A tyrosine stands among leucines and alanines on the helical surface of the target, an RNA polymerase sigma-70 region 2 domain-containing protein from an unclassified Streptomyces. The binder is a 120-residue nanobody whose CDR2 loop gathers around this ring. All structures and outcomes here are computed, so each change in binding is a prediction and has not been measured.

Target sequence: MTAHVDDLLVQIAHGSRNALAELYDLLAPLLLALLRSREGSMERACGDLVDAFARIWRRAPSYEPGHGGLEWVLDQATNADAPGRAT

Starting nanobody: EVQLVESGGGLVQPGGSLTLSCAASGFTSDFYLTAWYRQAPGKKRELVAGILIFDFKAYDDSVKGRFTISRDNAKNSVYLQMNSLRAEDTAVYYCARRPPRDPGDYYTVWGQGTLVTVSS

The predicted pose of the binder on its target:
């Protein structure tokens, strides 16, 4: 799983929408369950998931391959640190 | 600019079915949540079902197995098929679209609502 997520993130960084869709199919159920347990609300969890994948799309070029793609994805989904706080 | 128009509401007996439609115009983005919400009298508006990018679907536990959300991109439309309707499903149903909040604010676009009444 971890090597596959790494490969998908590299492809996403090069603009692959198919790789983004594949990552979504692979991880969205897990991420939604995680976000729902944190938020206590399906509405907030769904919104957070949309926000997370928008961040993944934008930030994948800055992901360093081999540094734990799954953990990186989880950070985008669960880290309260907004995109504008990266300096 | 996105505009949403709901249709398909009405009066139906318990156990019956309805299909709600949400027609969108002006849409150009891939990163959004299109969702059905409902609000019964005296209650807070609540999410019923959502369809996310790449057709991932989420349902409130109260409707899972009875309601189905779907999308027809050729018609820029999202549908809610409601089966096995119960009195507690009575509400005004709203279609909504929420883009990612980054950068900036939540700009949920709402339709005007369509009334569903489930009554004996």

Residues are numbered sequentially along each chain, without an antibody numbering scheme, which makes the target's tyrosine Y24. At the start, the binder's CDR1 and CDR2 cover mostly nonpolar surface, while CDR3 pairs with the target's charged D51 and R55.

Binder A58, in CDR2, only grazes target L32, M42 and C46. Is the A58V candidate worth pursuing for binding? Yes, it is predicted to bind better than the starting design, and the edit is carried forward. The valine rests against target L32 and C46, so its extra methyl groups probably fill a nonpolar gap that alanine leaves open.

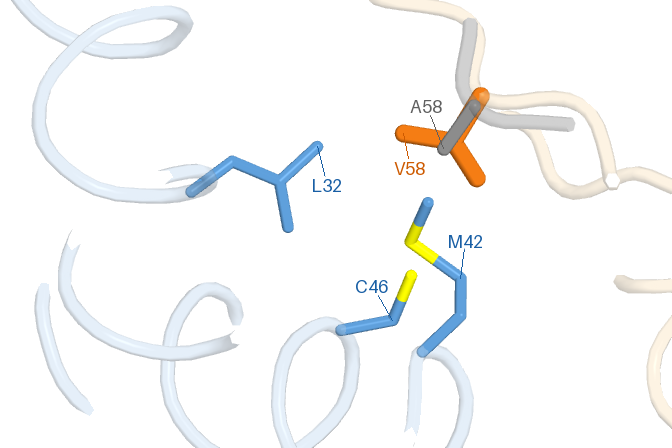
A58V beside target L32, M42 and C46, with the old side chain in gray, the new one in orange and the target's residues in blue. Here and below, any dashes link polar atoms that lie close in one sampled model; the text goes by what most predictions agree on, which may be fewer bonds.

Binder P99, in CDR3, makes glancing contact with target V50 and D51. Is P99H harmful or helpful to the complex? Harmful, by prediction, compared with the best design so far, so proline stays. The histidine finds no lasting partner, and binder V58 loses its contact with target L32. Proline's rigid backbone may help to shape the loop.

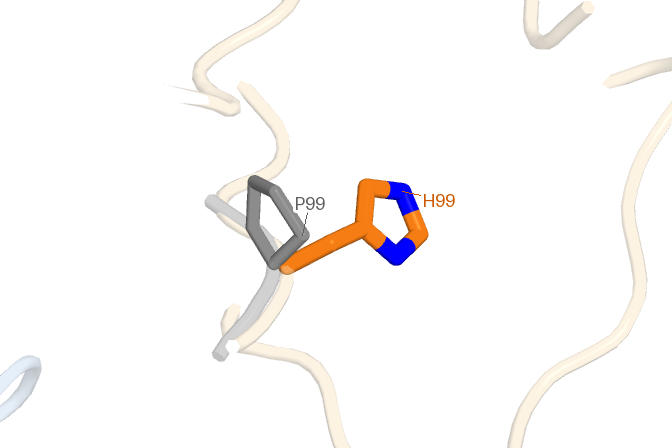
The P99H edit, with no target residue near enough to be drawn.

Binder L52, in CDR2, lies against target L49 and V50. What is the binding outcome of L52F? A predicted improvement, and the edit joins A58V. The phenylalanine keeps those contacts and also reaches target Y24 and C46. A broad, flat ring seems to fill this hydrophobic space more completely than leucine does.

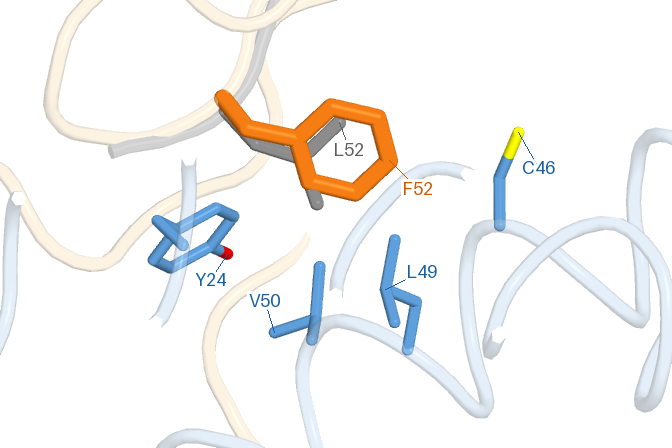
L52F among target Y24, C46, L49 and V50.

Binder F31, in CDR1, leans on target L20 and W57. How would binding shift if the binder took on F31I? It is expected to weaken greatly, and the edit is dropped. This candidate cannot be placed reliably on the target, so there are no new contacts to interpret. One possibility is that isoleucine, which branches right next to the backbone, fits poorly where the ring sits.

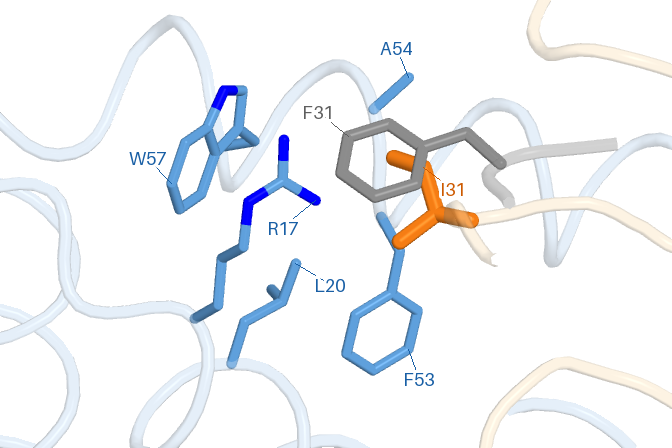
F31I with target R17, L20, F53, A54 and W57.

Binder F54, in CDR2, covers target L20, A21 and Y24. Suppose F54V were present: would the nanobody become a poorer binder? Yes, it is predicted to be poorer, so phenylalanine remains. Valine still meets target A21 and Y24 but falls short of L20. Salt bridges appear elsewhere, from binder R101 to target D48 and from binder D102 to target R59, but apparently do not make up for the lost nonpolar contact.

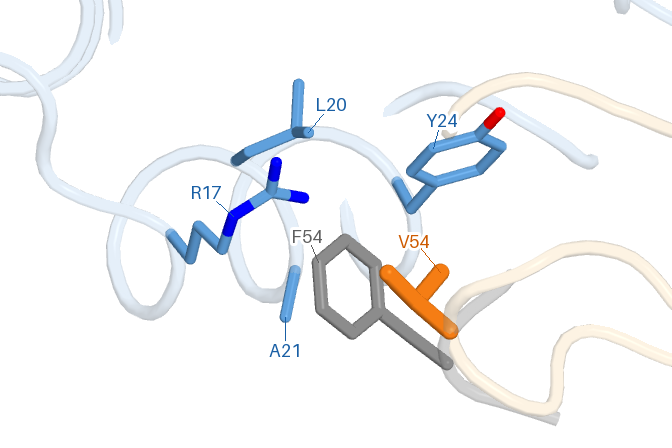
F54V beside target R17, L20, A21 and Y24.

Binder I53, in CDR2, rests on target Y24. Is the I53E candidate worth pursuing? Not for binding, which is predicted to be about unchanged, so isoleucine stays. The glutamate gives up the tyrosine and forms a salt bridge with target R17. The new charge pair may be worth roughly as much as the packing it replaces.

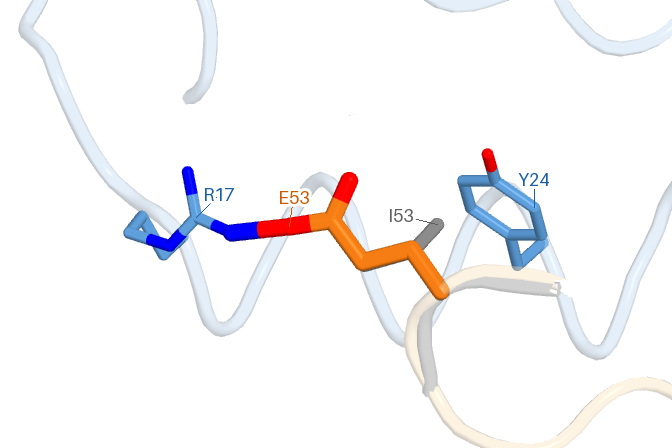
I53E with target R17 and Y24.

Binder Y32, in CDR1, has no stable contact with the target. Is Y32G harmful or helpful to the complex? Helpful, as modelled, and the best design so far now carries Y32G, L52F and A58V. The glycine just brushes target V50, while binder L33 loses contact with target C46. These contacts do not explain the gain, although removing a bulky ring or freeing the backbone might let CDR1 settle more comfortably.

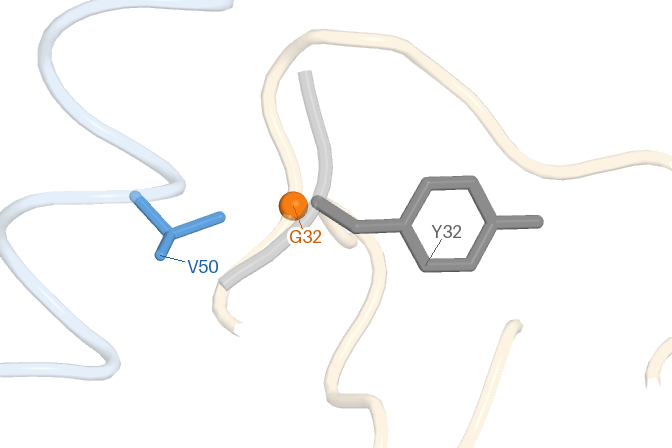
Y32G near target V50.

Binder F52 sits among target Y24, C46, L49 and V50. What does F52W do to binding? It brings a large predicted reduction and is not kept. Tryptophan holds target Y24, L49 and V50 but loses C46. In addition, binder F31 parts from target F53, and binder I53 from target Y24. The double ring is probably too large for the space and pushes neighbouring side chains off their partners.

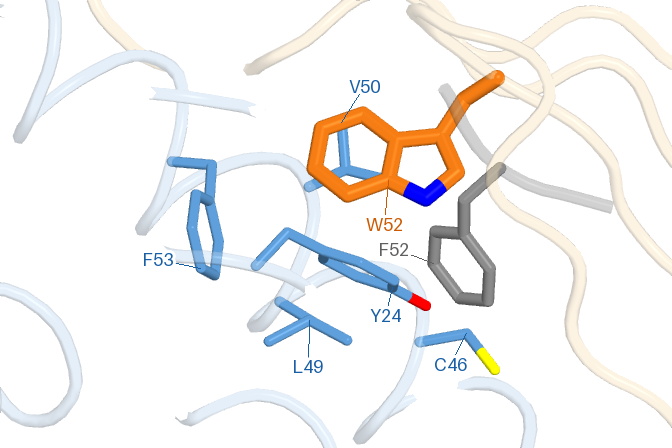
F52W among target Y24, C46, L49, V50 and F53.

Binder F31 now nestles against target L20, F53, A54 and W57. How would binding shift with F31V? It is predicted to weaken sharply, so the ring stays. Valine only skims target Y24, V50 and A54. A short, branched side chain seems unable to reach into the aromatic patch formed by target F53 and W57.

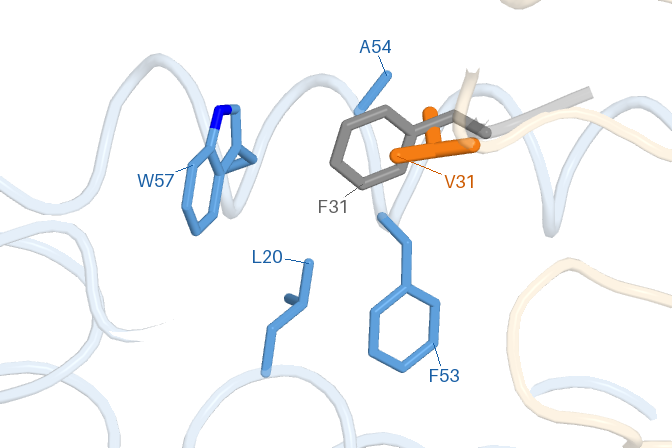
F31V with target L20, F53, A54 and W57.

The ring of binder F52 touches target Y24, C46, L49 and V50. Suppose F52L restored the original leucine: would this make a poorer binder? Yes, the computed binding is weaker, and phenylalanine is retained. Leucine here contacts target Y24, L49 and V50 but misses C46. This agrees with the earlier L52F result and suggests that reaching the cysteine is part of the ring's advantage.

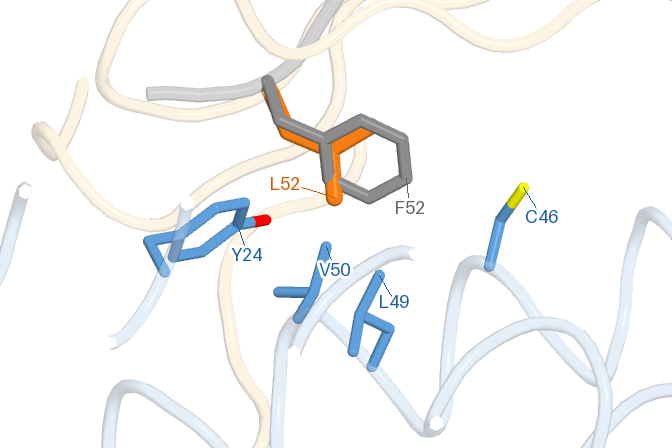
F52L among target Y24, C46, L49 and V50.

The next edit puts isoleucine in place of binder F52, against the same target Y24, C46, L49 and V50. Is F52I worth pursuing for binding? No, it is predicted to bind far worse and is set aside. Isoleucine keeps only target Y24 and V50. It has the same atoms as leucine yet also loses target L49, so shape probably matters here as well as size.

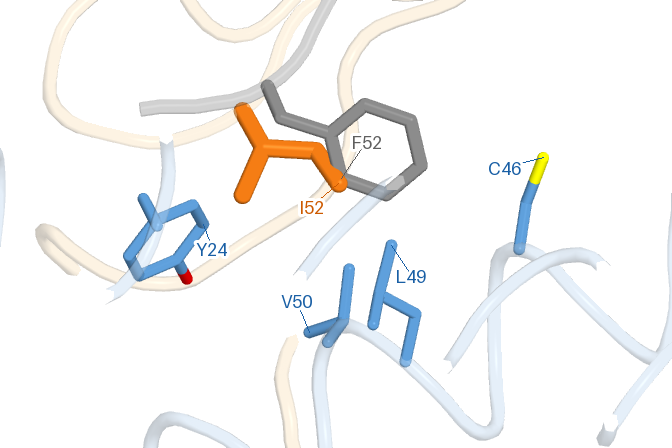
F52I with target Y24, C46, L49 and V50.

Binder P103, in CDR3, lies against target R58. Is P103A harmful or helpful to the complex? Neither: the prediction is roughly neutral, and the edit is not adopted. Alanine makes no persistent contact, while binder V58 regains its contact with target L32. The proline's contact probably contributes little, or its loss is offset elsewhere.

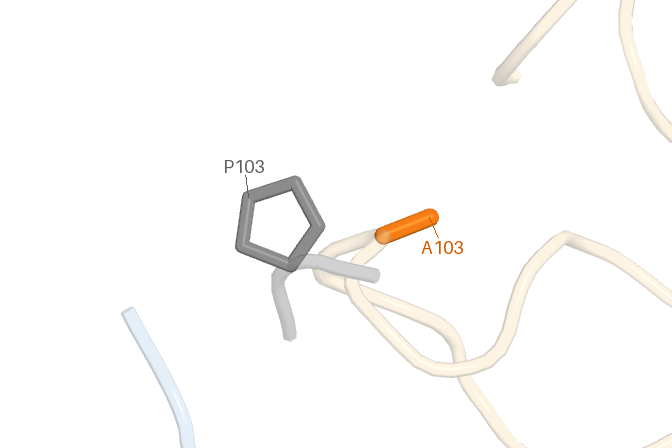
P103A, with the old binder laid onto the new pose and no target residue near enough to be drawn.

Binder F31 occupies the patch made by target L20, F53, A54 and W57. What is the binding outcome of F31Y, which adds only a hydroxyl group? A steep predicted drop, so the edit is discarded. The tyrosine is left with a faint contact to target V50, and binder D30 loses its salt bridge with target R17. The patch likely has neither room nor a hydrogen-bond partner for the hydroxyl, which could dislodge this part of the loop.

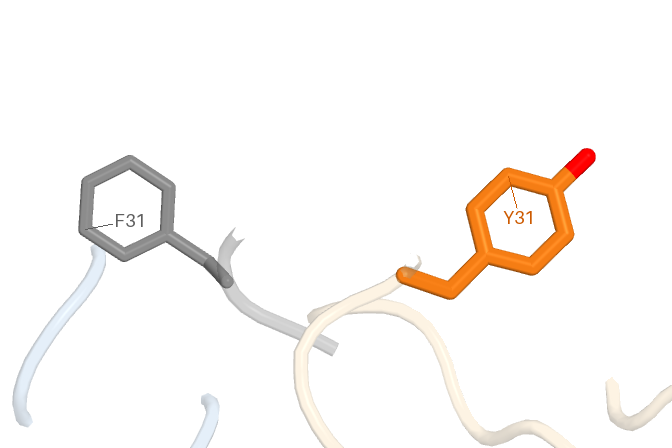
F31Y, with the old binder superimposed on the new pose and no target residue close enough to show.

Binder F52 spans the space from target Y24 to C46, L49 and V50. How would binding shift if F52A cut the side chain back to a methyl group? It is expected to become much weaker, and the best design so far stands. No trustworthy arrangement of the complex emerges, so the contacts cannot be compared. Removing the ring presumably leaves a hollow in the middle of the interface.

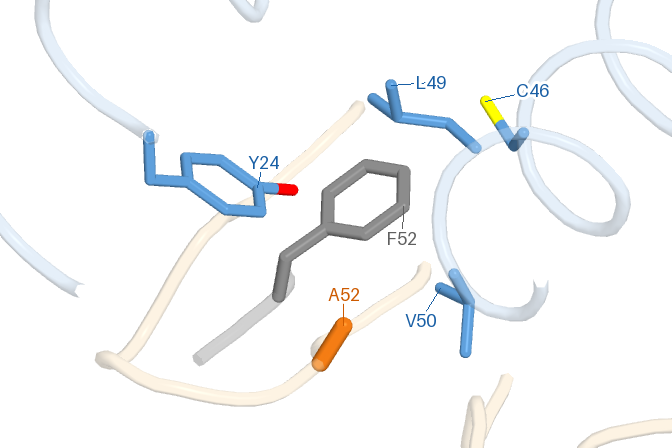
F52A with target Y24, C46, L49 and V50.

Binder R101, in CDR3, presses against target D51 and hydrogen-bonds to it through the backbone. Suppose R101H were present: would the nanobody bind more poorly? No, it is predicted to be about as good as before, and arginine stays. Histidine loses the packing but preserves the hydrogen bond. That bond does not need a particular side chain, which may explain the tolerance.

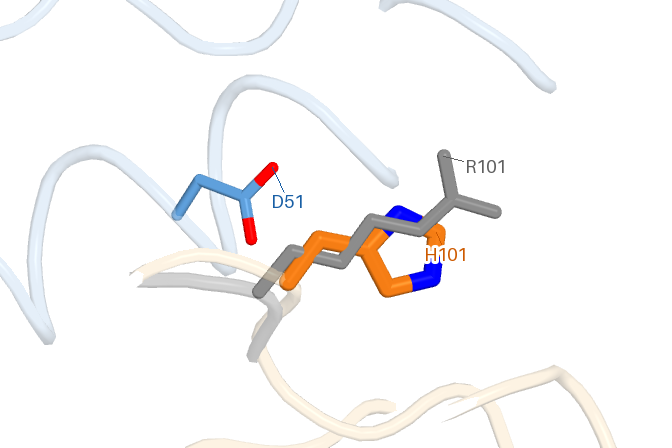
R101H beside target D51.

Binder F54 lies across target L20, A21 and Y24. Is the F54D candidate worth pursuing for binding? No, its predicted binding is far worse, and it goes no further. Aspartate holds no steady contact, and binder F31 slips off target F53 and A54. A small, charged group is costly to bury against nonpolar surface, and the disturbance seems to spread to CDR1.

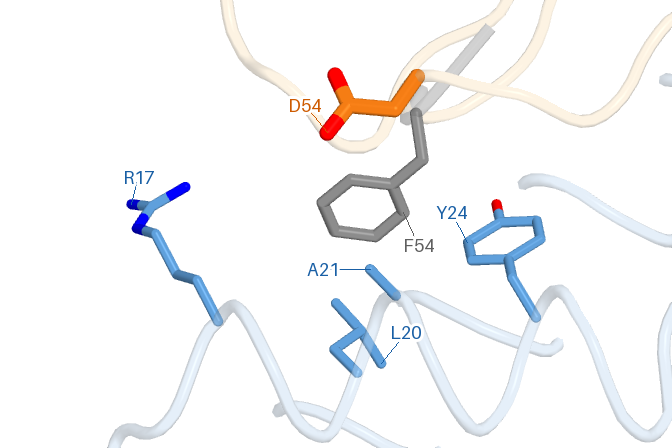
F54D with target R17, L20, A21 and Y24.

Binder F54 still covers target L20, A21 and Y24 when F54V is tried again, this time with Y32G in place. Is the edit harmful or helpful in this setting? Very harmful, according to the prediction, and again it is dropped. Valine once more keeps target A21 and Y24 and loses L20. The extra CDR3 salt bridges do not appear this time, which might contribute to the larger penalty.

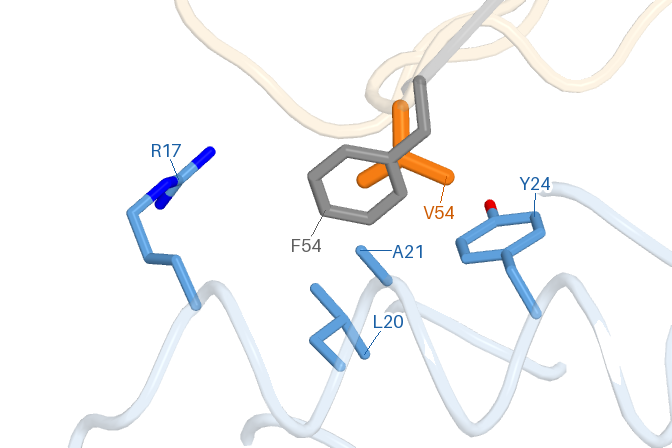
F54V shown with target R17, L20, A21 and Y24.

Binder F31 is in contact with target L20, F53, A54 and W57. What is the binding outcome of F31L? No meaningful shift is predicted, so phenylalanine stays. Leucine holds target A54 and W57, though it lets go of L20 and F53. It branches farther from the backbone than isoleucine or valine and lacks tyrosine's hydroxyl, which may be why it can sit in this patch.

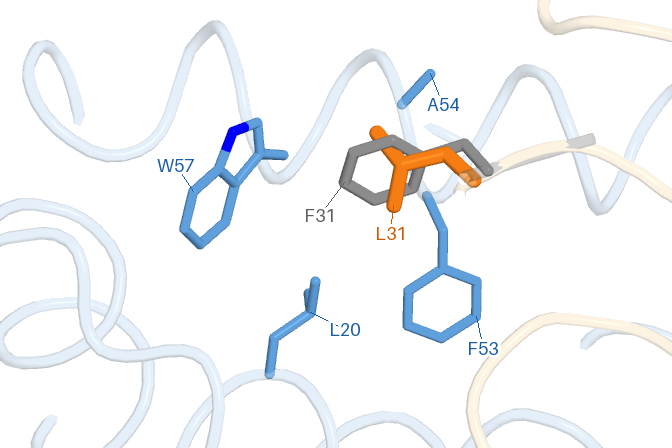
F31L among target L20, F53, A54 and W57.

Binder F56, in CDR2, rests against target Y24, A28, P29, L32 and L49. How would binding shift if the binder took on F56Y? It is expected to stay about level, and the edit is not taken up. Tyrosine keeps all of these contacts except target L32. The hydroxyl can probably point toward solvent here, an option it seems to lack at binder position 31.

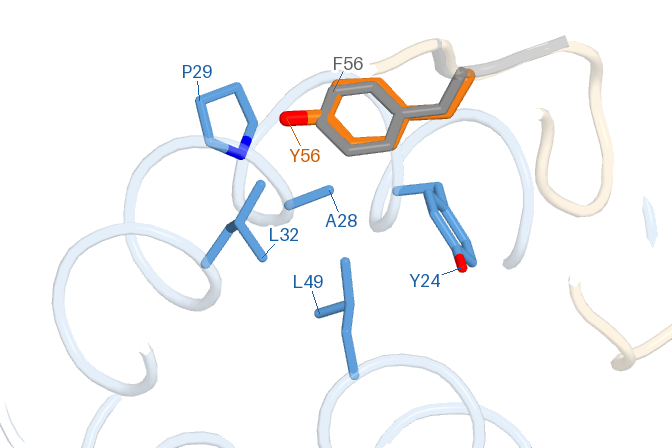
F56Y with target Y24, A28, P29, L32 and L49.

The best design overall carries Y32G, L52F and A58V. It is predicted to bind far better than the starting nanobody, and its interface is modelled with confidence.

Final nanobody: EVQLVESGGGLVQPGGSLTLSCAASGFTSDFGLTAWYRQAPGKKRELVAGIFIFDFKVYDDSVKGRFTISRDNAKNSVYLQMNSLRAEDTAVYYCARRPPRDPGDYYTVWGQGTLVTVSS

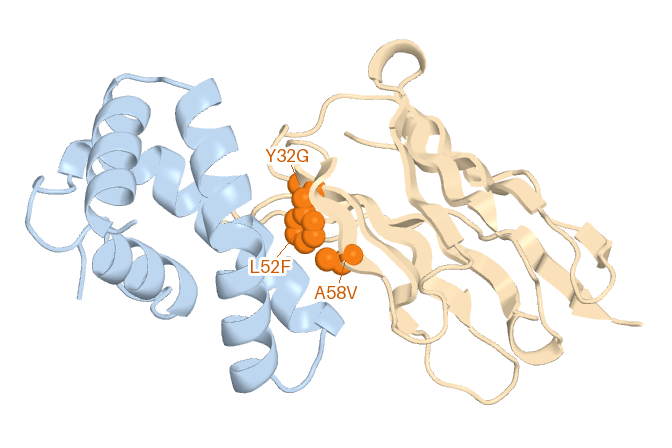
The whole final complex, with the target in pale blue, the binder in pale orange and the side chains that differ from the start as orange spheres.

Against this target, the predictions favor closely fitted nonpolar side chains at binder positions 31, 52 and 54. Position 52 does best with phenylalanine, reaching target Y24, C46, L49 and V50; leucine is worse, and tryptophan, isoleucine and alanine are far worse. Position 31 takes phenylalanine or leucine against target A54 and W57. Position 54 favors phenylalanine, which covers target L20, A21 and Y24. Around this core, valine is preferred to alanine at binder position 58, next to target C46. Glycine is preferred to tyrosine at binder position 32, and proline to histidine at 99, perhaps for reasons of loop shape.

The predictions are more permissive elsewhere in the binder, accepting phenylalanine or tyrosine at 56, isoleucine or glutamate at 53, arginine or histidine at 101, and proline or alanine at 103. Salt bridges link binder D30 to target R17, binder R98 to target D51, and binder D102 to target R55 and R58, though no edit tests these binder residues directly. The changes to avoid, as modelled, lie mainly in the binder's hydrophobic contacts: branching next to the backbone at 31, 52 or 54, a hydroxyl at 31, a negative charge at 54, and too much or too little bulk at 52.